# A nanobody against an Alteromonadaceae alkyl hydroperoxide reductase

The target is an alkyl hydroperoxide reductase from Alteromonadaceae, or possibly one domain of it. The site lies along a helical stretch and its neighbouring loops, where nonpolar side chains sit among polar and charged ones.

Target sequence: MQNVKVKAGDIFPQIQVATEDGRLISLVDVESQVAKARRTLVIVYRGQHCPICLNYLNELELFTSRFEALDIDVVAVSADNKSQLQQFKVKGLNTSFPILLELQVEDMKRLGLYISEPTSDSETDHLFAEPGLFLVNSSGEMSIVEIANAPFIRPNIEQFVSGMKYVIENNYPIRGTHGY

Starting nanobody sequence: QVQLVESGGGVVQPGRSLRLSCAASGSTSSLYTMGWYRQAPGKQRELVASIITASGSTNYADSVKGRFTISRDNSKNTMYLQMNSLKPEDTAVYYCYALNMFYPDESDKDASFYWGQGTQVTVSS

The two are predicted to dock like this:
């Protein structure tokens, strides 16, 4: 399989994911976002088998009031199912933002994510995405994109939220839009 | 393998201070994050503070910001939580934790997170 680099500024694709209670929803509801003039921070994480992901999501929770002050909704998503999310909660996951489930491999490809096979049965039982971060602005455009192939390569949350405050307050343009 | 031992819990009056310690031993070179969770009766365990071992970068829950300070003494492999201006809502069992960076190399989930036994902190008049 070949990864295709997403273009900053493109509209976030229509991606269906599962809620914890089993409903299928759009990962980002662009129409609702436009109507409410809000942004969505999409955090793609590896799954419940990833202890660095657990720490990152719990740390992200410490910043929810600052994201709300910027009118940014936070969601996290992985390829895990409901049972695996329950295991993650037992390990100490404690977040107020939605943790969405069953991100499909085809949608990982559409987002340009790195995709890993488990190294053993004890790691996990399915293909999973390596870390990704997408900030989807109120027009539905991917205004910030970070795609990594290691669990310890993630944006520093304080730096990210401070940077987003600058971007919003100054109408800083989307960068990295030159196609190739 | 990593072992974590907490100390410093106790019963104190509101407004007073406590300092928790967490001594780490064993294969500590692979640890990425250390920190403190707490669990009040009938509630889920919640993250209180964390520190990145390499950079010293810290994070705090809003409920403790400005009152609690996490720090680490690398020479003793000991992490501290200085808890000032304690309130009744700080009453909980406090758990030291440590996170291993290389989860797959540790073979299973028991090697991913290391937890102490917990130390009780009670804030009451």
């Amino acid at each position: 399989m070949q990864n295709v680099k997403v273009k900053a500024g493109d509209i976030f694709p229509q991606i269906q994911v599962a809620t914890e209670d089993g409903r299928l929803i759009s990962l980002v509801d662009v129409e609702s976002q436009v109507a409410k003039a809000r942004r969505t921070l999409v955090i793609v994480y590896r799954g419940q088998h990833c202890p660095i992901c657990l720490n990152y999501l719990n740390e992200l929770e410490l910043f929810t009031s600052r994201f709300e002050a910027l009118d940014i909704d936070v969601v996290a998503v992985s390829a895990d199912n409901k049972s695996q999310l329950q295991q993650f909660k037992v390990k100490g996951l404690n977040t107020s933002f939605p943790i969405l489930l069953e991100l499909q491999v085809e949608d990982m490809k559409r987002l340009g994510l790195y995709i890993s096979e488990p190294t053993s049965d004890s790691e996990t039982d399915h293909l999973f995405a390596e870390p990704g971060l997408f900030l989807v602005n109120s027009s539905g455009e991917m205004s910030i994109v970070e795609i990594a192939n290691a669990p310890f390569i993630r944006p520093n949350i304080e730096q990210f939220v401070s940077g987003m405050k600058y971007v919003i307050e100054n109408n800083y343009p989307i960068r990295g839009t030159h196609g190739y | 393998q990593v072992q974590l031992v907490e100390s410093g819990g106790g019963v104190v009056q509101p407004g007073r201070s406590l300092r928790l310690s967490c001594a780490a031993s064993g294969s500590t070179s692979s640890l990425y994050t250390m920190g403190w969770y707490r669990q009040a009766p009938g509630k889920q365990r919640e993250l209180v503070a964390s520190i990145i071992t390499a950079s010293g970068s810290t994070n705090y829950a809003d409920s403790v910001k400005g009152r609690f300070t996490i720090s680490r003494d690398n020479s003793k492999n000991t992490m501290y939580l200085q808890m000032n201006s304690l309130k009744p809502e700080d009453t909980a069992v406090y758990y030291c934790y440590a996170l291993n960076m290389f989860y797959p190399d540790e073979s299973d989930k028991d090697a991913s997170f290391y937890w102490g036994q917990g130390t009780q902190v009670t804030v009451s008049s």

Residues are numbered sequentially along each chain, without an antibody numbering scheme. All structures and binding effects here are computed, and it would take experiments to confirm them. Every swap is in the binder, and each candidate is built on and compared with the baseline, the best design so far. At first that is the starting nanobody, which the model cannot place on the target with confidence.

## CDR2 position 59 and sites in CDR1 and CDR3

The first candidate pairs N59Y in CDR2 with Y103R in CDR3, and it comes out behind in the prediction. A small amide becomes an aromatic ring, while another ring gives way to a positive charge. Neither design has a reliable pose, so contacts cannot explain the difference.

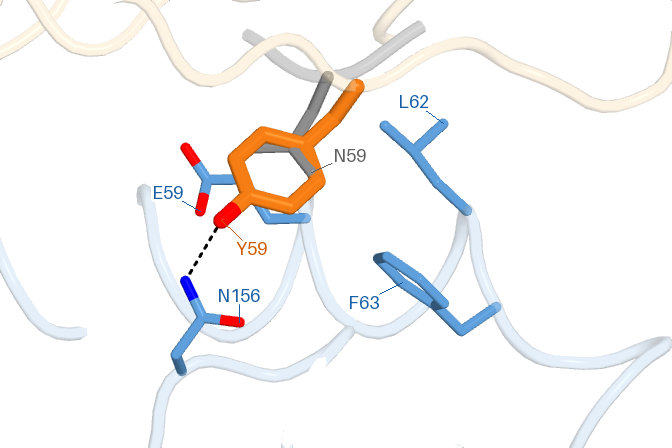
N59Y near target E59, L62, F63 and N156, with the old side chain gray, the new one orange and target residues blue. Throughout, dashed lines are the polar contacts of just the one model drawn; the text counts only contacts that most of the models share.

With T33Q in CDR1 and N59H in CDR2, predicted binding is reduced. Both positions stay polar but grow larger. The binder's placement remains uncertain, and the cost could come from either swap.

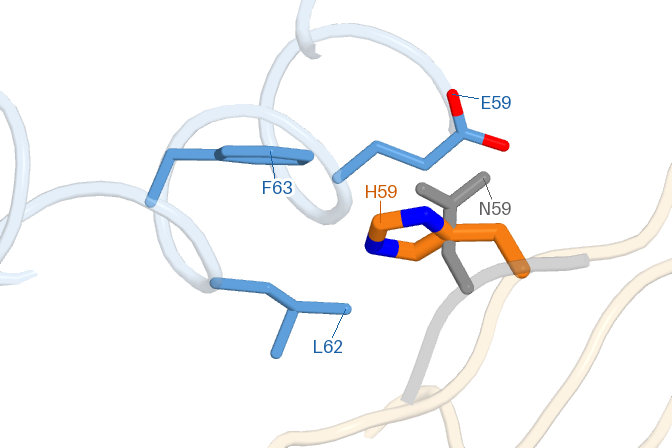
N59H with target E59, L62 and F63.

Y103G with F113R is expected to make a weaker binder. CDR3 loses two aromatic rings, gaining a flexible glycine and a charge. Less nonpolar surface to bury is one possible reason, though there is no dependable interface to check it against.

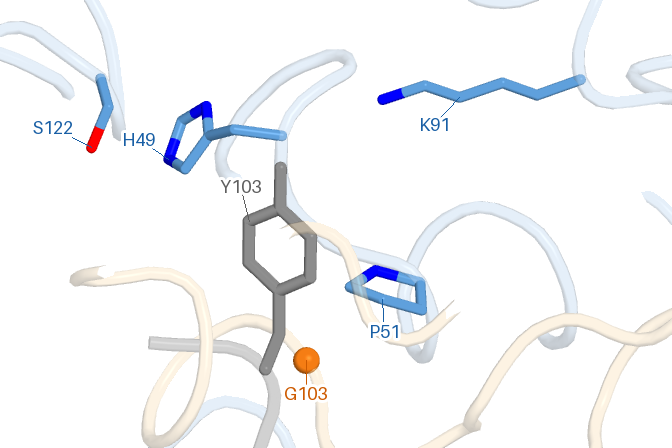
Y103G with target H49, P51, K91 and S122.

N59R together with F113I is inferior by the score, and its docking is still unresolved. Tyrosine, histidine and arginine at binder position 59 have now all appeared in poorer candidates, but always beside another swap, so this does not establish a need for asparagine.

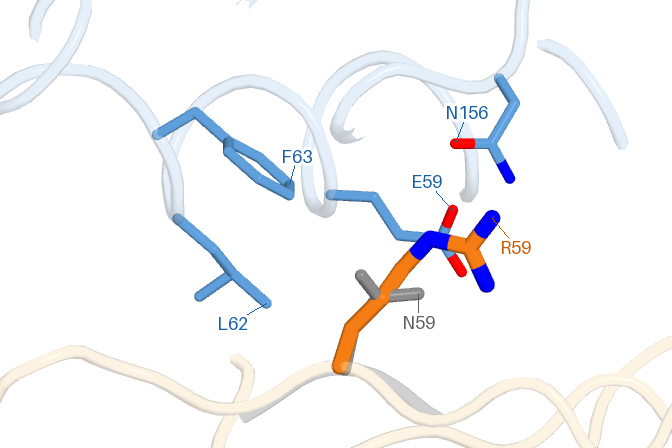
N59R with target E59, L62, F63 and N156.

## Along the CDR3 loop

P104Y on its own reduces predicted binding. Proline restricts the backbone, and replacing it may loosen CDR3 in a way that an added aromatic ring does not repay. No trustworthy contacts are available for either residue.

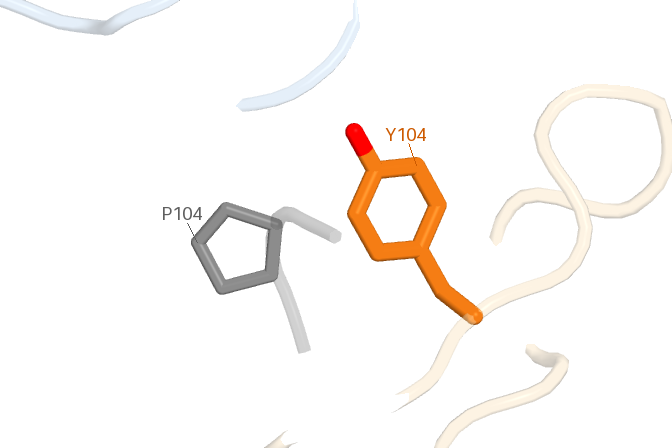
P104Y, with the old binder laid onto the new pose and no target residue near enough to draw.

Y97F and L99I, both in CDR3, leave predicted binding essentially unchanged. These are conservative swaps, removing a hydroxyl and moving a branch point. Since neither design docks convincingly, the tie says little about what a formed interface would tolerate, and the baseline stays.

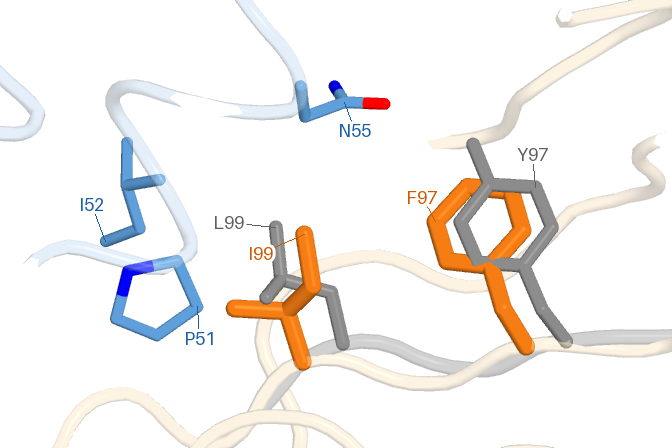
Y97F and L99I with target P51, I52 and N55.

Combining Y32I in CDR1 with Y103E in CDR3 comes out about level in the prediction. Two tyrosines give way to an aliphatic and an acidic side chain, with no settled pose before or after. The effects may be small or may cancel, and neither swap is kept.

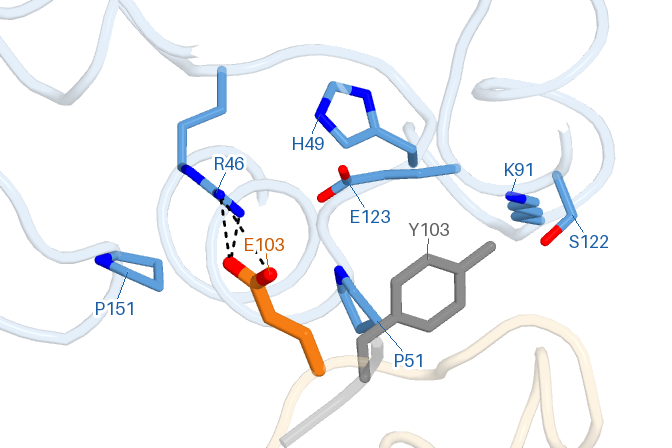
Y103E among target residues including R46, H49, K91 and E123.

The single swap P104I is expected to give a weaker binder, again with no clear binding mode. An aromatic and an aliphatic replacement have each fallen short here, which suggests that the loop benefits from proline's backbone constraint.

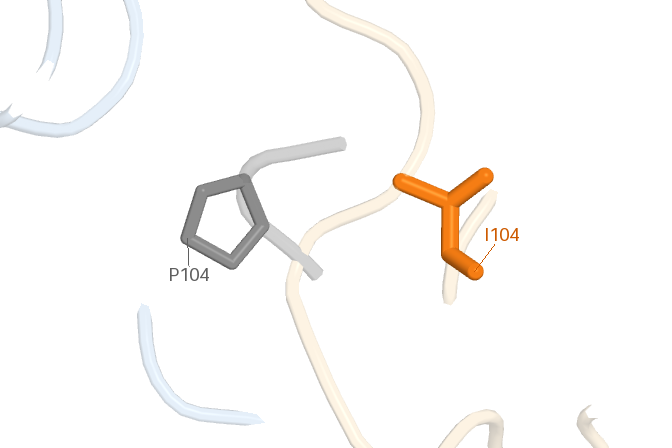
P104I, with the old binder laid onto the new pose and no target residue within drawing range.

## Binder position 111 and its companion swaps

S57T in CDR2 with A111F in CDR3 comes out ahead in the prediction. The binder now has a confident pose, in which T57 only grazes target N156 and F111 rests against target P51 and I52. A phenyl ring can cover those nonpolar side chains far more fully than alanine's methyl, so A111F is the likelier contributor, although the swaps are not tested apart.

Both are carried into the new baseline. Its pose also shows binder Y97 hydrogen-bonding to target N55, binder T33 lying against that same asparagine, and binder F113 covering target L54 and N55.

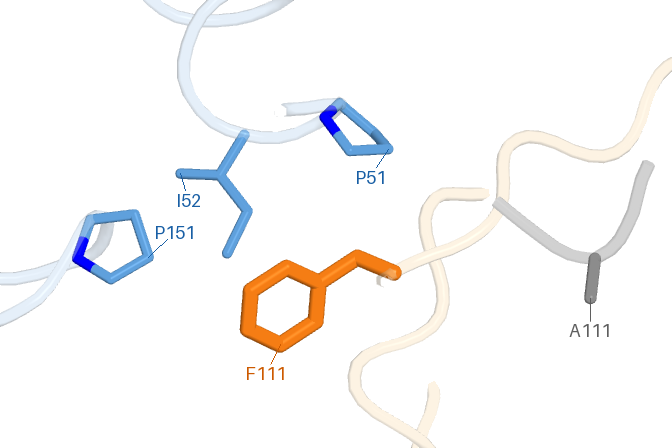
A111F with target P51, I52 and P151, the old binder laid onto the new pose.

The CDR3 swaps Y97N, K109R and F111I together reduce predicted binding. The pose becomes unreliable. Binder K109 has no lasting contact in the baseline, so suspicion falls on the other two: asparagine is probably too short to reproduce Y97's hydrogen bond to target N55, and isoleucine lacks the flat face that F111 presents to target P51 and I52.

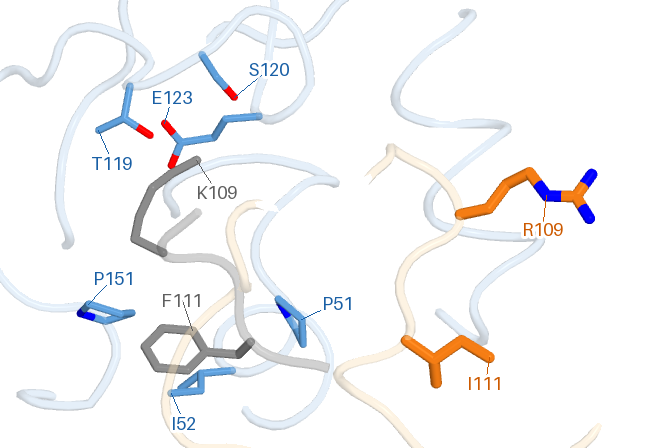
F111I and K109R near target P51, I52, S120 and E123, the variant laid onto the earlier design's pose.

A candidate with K109H, D110R and F111I is inferior by the score. It too loses the defined pose, even with Y97 intact. Of the three original residues, only F111 steadily touches the target, which again points toward the ring. Still, D110R reverses a charge and could disturb the loop, so F111I cannot take all the blame.

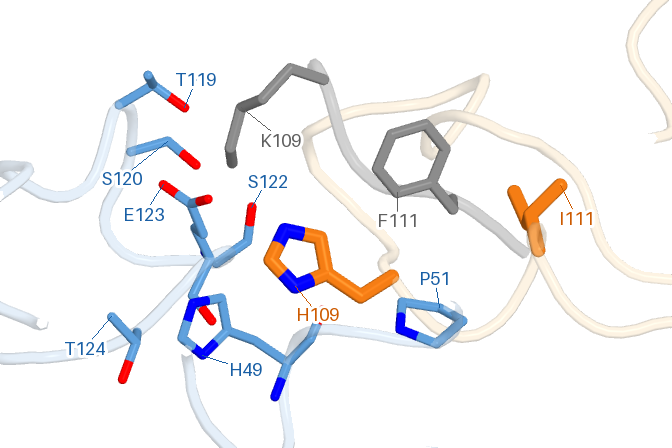
K109H and F111I near target H49, P51, S122 and E123, the variant laid onto the earlier design's pose.

## Around target N55 and the middle of CDR3

T33V in CDR1 with D105E in CDR3 is expected to be a weaker binder. In the baseline, T33 sits against target N55 and D105 has no regular partner; after the swaps, the docking is uncertain. Valine has nearly threonine's shape but no hydroxyl, which may matter beside a polar amide or within the binder itself. That remains an inference from a paired change.

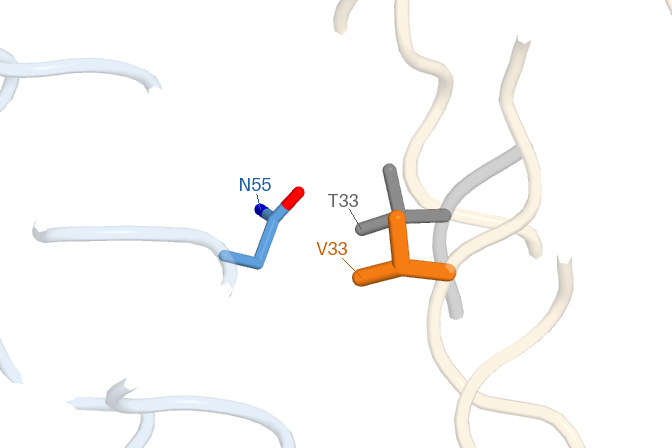
T33V beside target N55.

F113I alone comes out behind in the prediction. The phenylalanine lies across target L54 and N55, and with isoleucine the model no longer settles on a pose. Because the swap is isolated, it suggests that hydrophobicity is not enough here and that the ring's reach and flat surface matter. Both earlier candidates that gave up this ring agree.

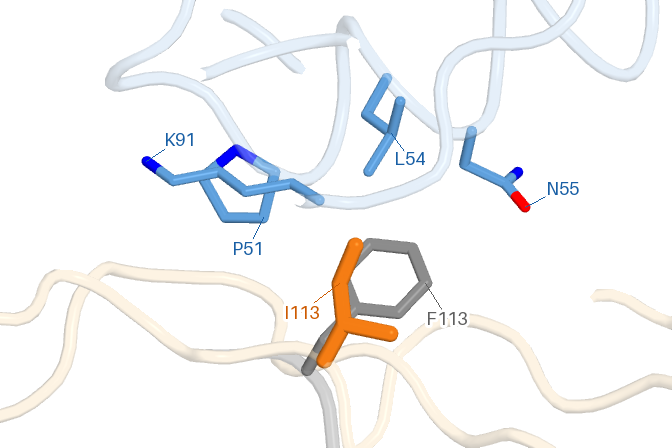
F113I with target P51, L54, N55 and K91.

When P104I is combined with D108P, predicted binding is reduced. Neither original residue holds a steady target contact, yet the pose loses its definition. The contacts offer no explanation, but removing one proline and adding another could reshape the loop that carries F111 and F113.

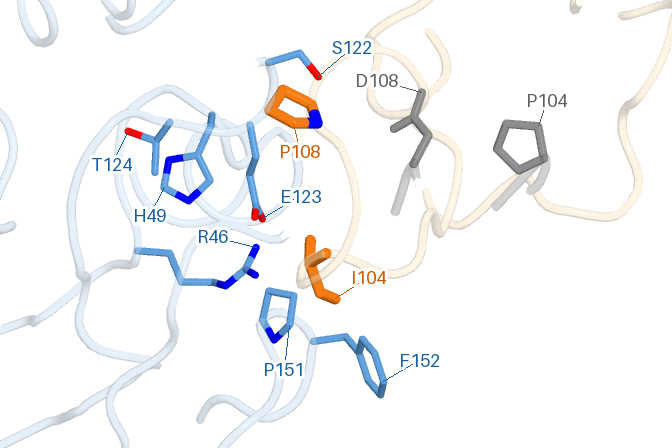
P104I and D108P near target H49, S122, E123 and F152, the variant laid onto the earlier design's pose.

## CDR2 position 52 and the base of CDR3

I52Y in the binder's CDR2 is far superior by the score. The isoleucine makes no consistent contact, whereas the tyrosine both lies against target E59 and hydrogen-bonds to it. The chemistry fits, since the ring can cover the glutamate's methylenes while the hydroxyl donates to its carboxylate.

The interface also adjusts elsewhere. Binder S50 loses its own hydrogen bond to E59, framework Y37 meets target N58, and F111 extends onto target L54. The gain belongs to this one swap, though it may work partly through that reseating. Y52 joins the baseline.

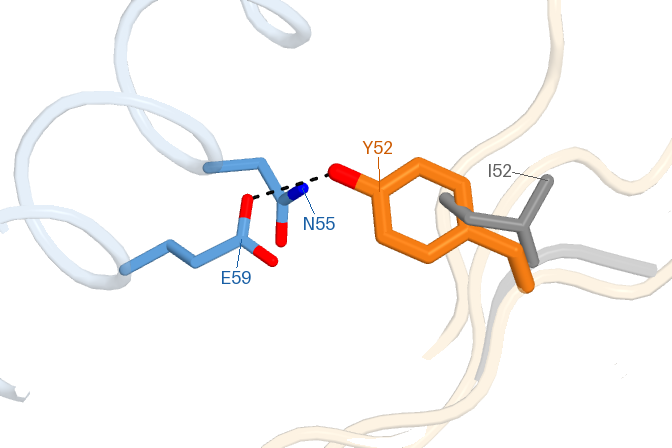
Binder I52Y with target N55 and E59.

The CDR3 combination Y97E, L99F and D105S comes out far behind in the prediction. No credible pose survives. In the baseline, Y97 hydrogen-bonds to target N55, L99 nestles against target P51, I52 and N55, and D105 has no steady partner. Glutamate probably puts a charge in a sheltered spot, and phenylalanine may crowd a space that leucine already fills, but their effects cannot be separated.

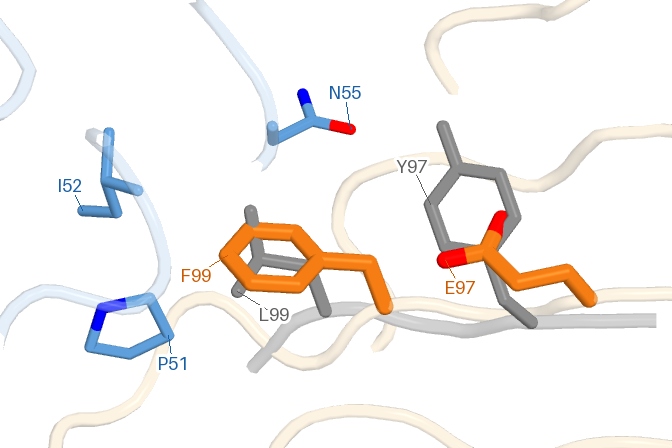
Y97E and L99F with target P51, I52 and N55.

## CDR1 position 32 and CDR3 positions 105 and 106

With Y32L in CDR1 and D105E and E106M in CDR3, predicted binding is improved. None of the new side chains keeps a steady target contact. In fact, L32 gives up the tyrosine's packing against target I52 and F152, and binder M101 also leaves F152. Meanwhile, binder S50 regains its hydrogen bond to target E59, and binder D108 comes to rest on target S122.

The benefit therefore looks indirect, perhaps a change in how the loops sit, and no single swap can claim it. All three are kept. Since D105E is tolerated in this setting, T33V looks the likelier liability in their earlier pairing.

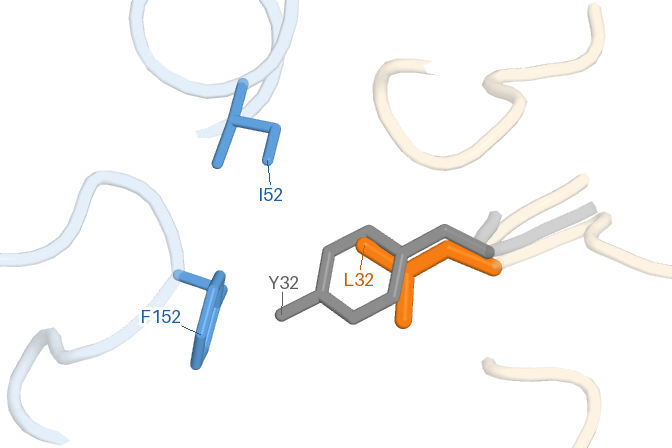
Y32L with target I52 and F152.

## The assembled interface

The best design overall carries Y32L, I52Y, S57T, D105E, E106M and A111F. It has a confidently modelled interface and is expected to be a much stronger binder than the starting nanobody.

Final sequence: QVQLVESGGGVVQPGRSLRLSCAASGSTSSLLTMGWYRQAPGKQRELVASIYTASGTTNYADSVKGRFTISRDNSKNTMYLQMNSLKPEDTAVYYCYALNMFYPEMSDKDFSFYWGQGTQVTVSS

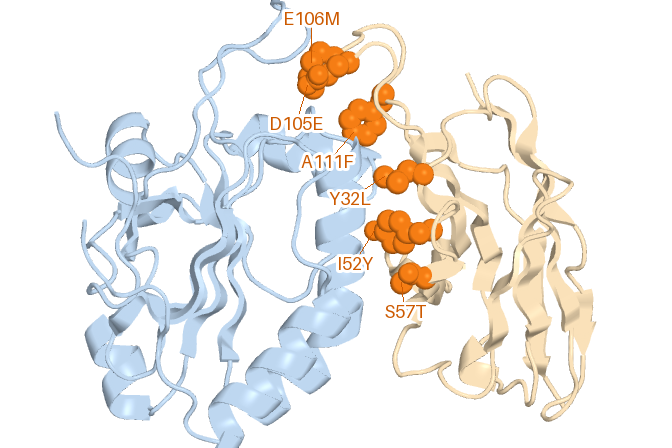
The whole final complex, with the target pale blue, the binder pale orange and side chains that differ from the start as orange spheres.

## What this target asks of a binder

The predictions favor nonpolar CDR3 side chains around target P51. In the final model, binder L99 meets P51, I52 and N55; F111 covers H49, C50, P51 and K91; and F113 lies on P51, L54 and N55. They favor keeping leucine at 99 and rings at 111 and 113, with the most direct evidence at 113.

Along the polar part of the helix, they favor hydroxyl donors, especially tyrosines. Binder Y97 hydrogen-bonds to target N55, framework Y37 to target N58, and both Y52 and S50 to target E59. Of these, Y52 has the clearest support from a single swap.

The framework supplies further modelled contacts, none tested by a swap. Binder L47 lies against target E59 and L62, and binder D62 hydrogen-bonds to target S65. Target N94 meets binder Q44 and hydrogen-bonds with binder R45 through a backbone group. Binder K65 sits near target R66, a like-charge pairing that may be unfavorable.

The predictions argue against replacing binder P104 or trading the F113 ring for isoleucine. More tentatively, because these came in combinations, they disfavor isoleucine at 111, valine at 33, asparagine or glutamate at 97, and phenylalanine at 99. Contact with target F152 appears dispensable, and the computed interface rests chiefly on covering P51 while satisfying N55 and E59.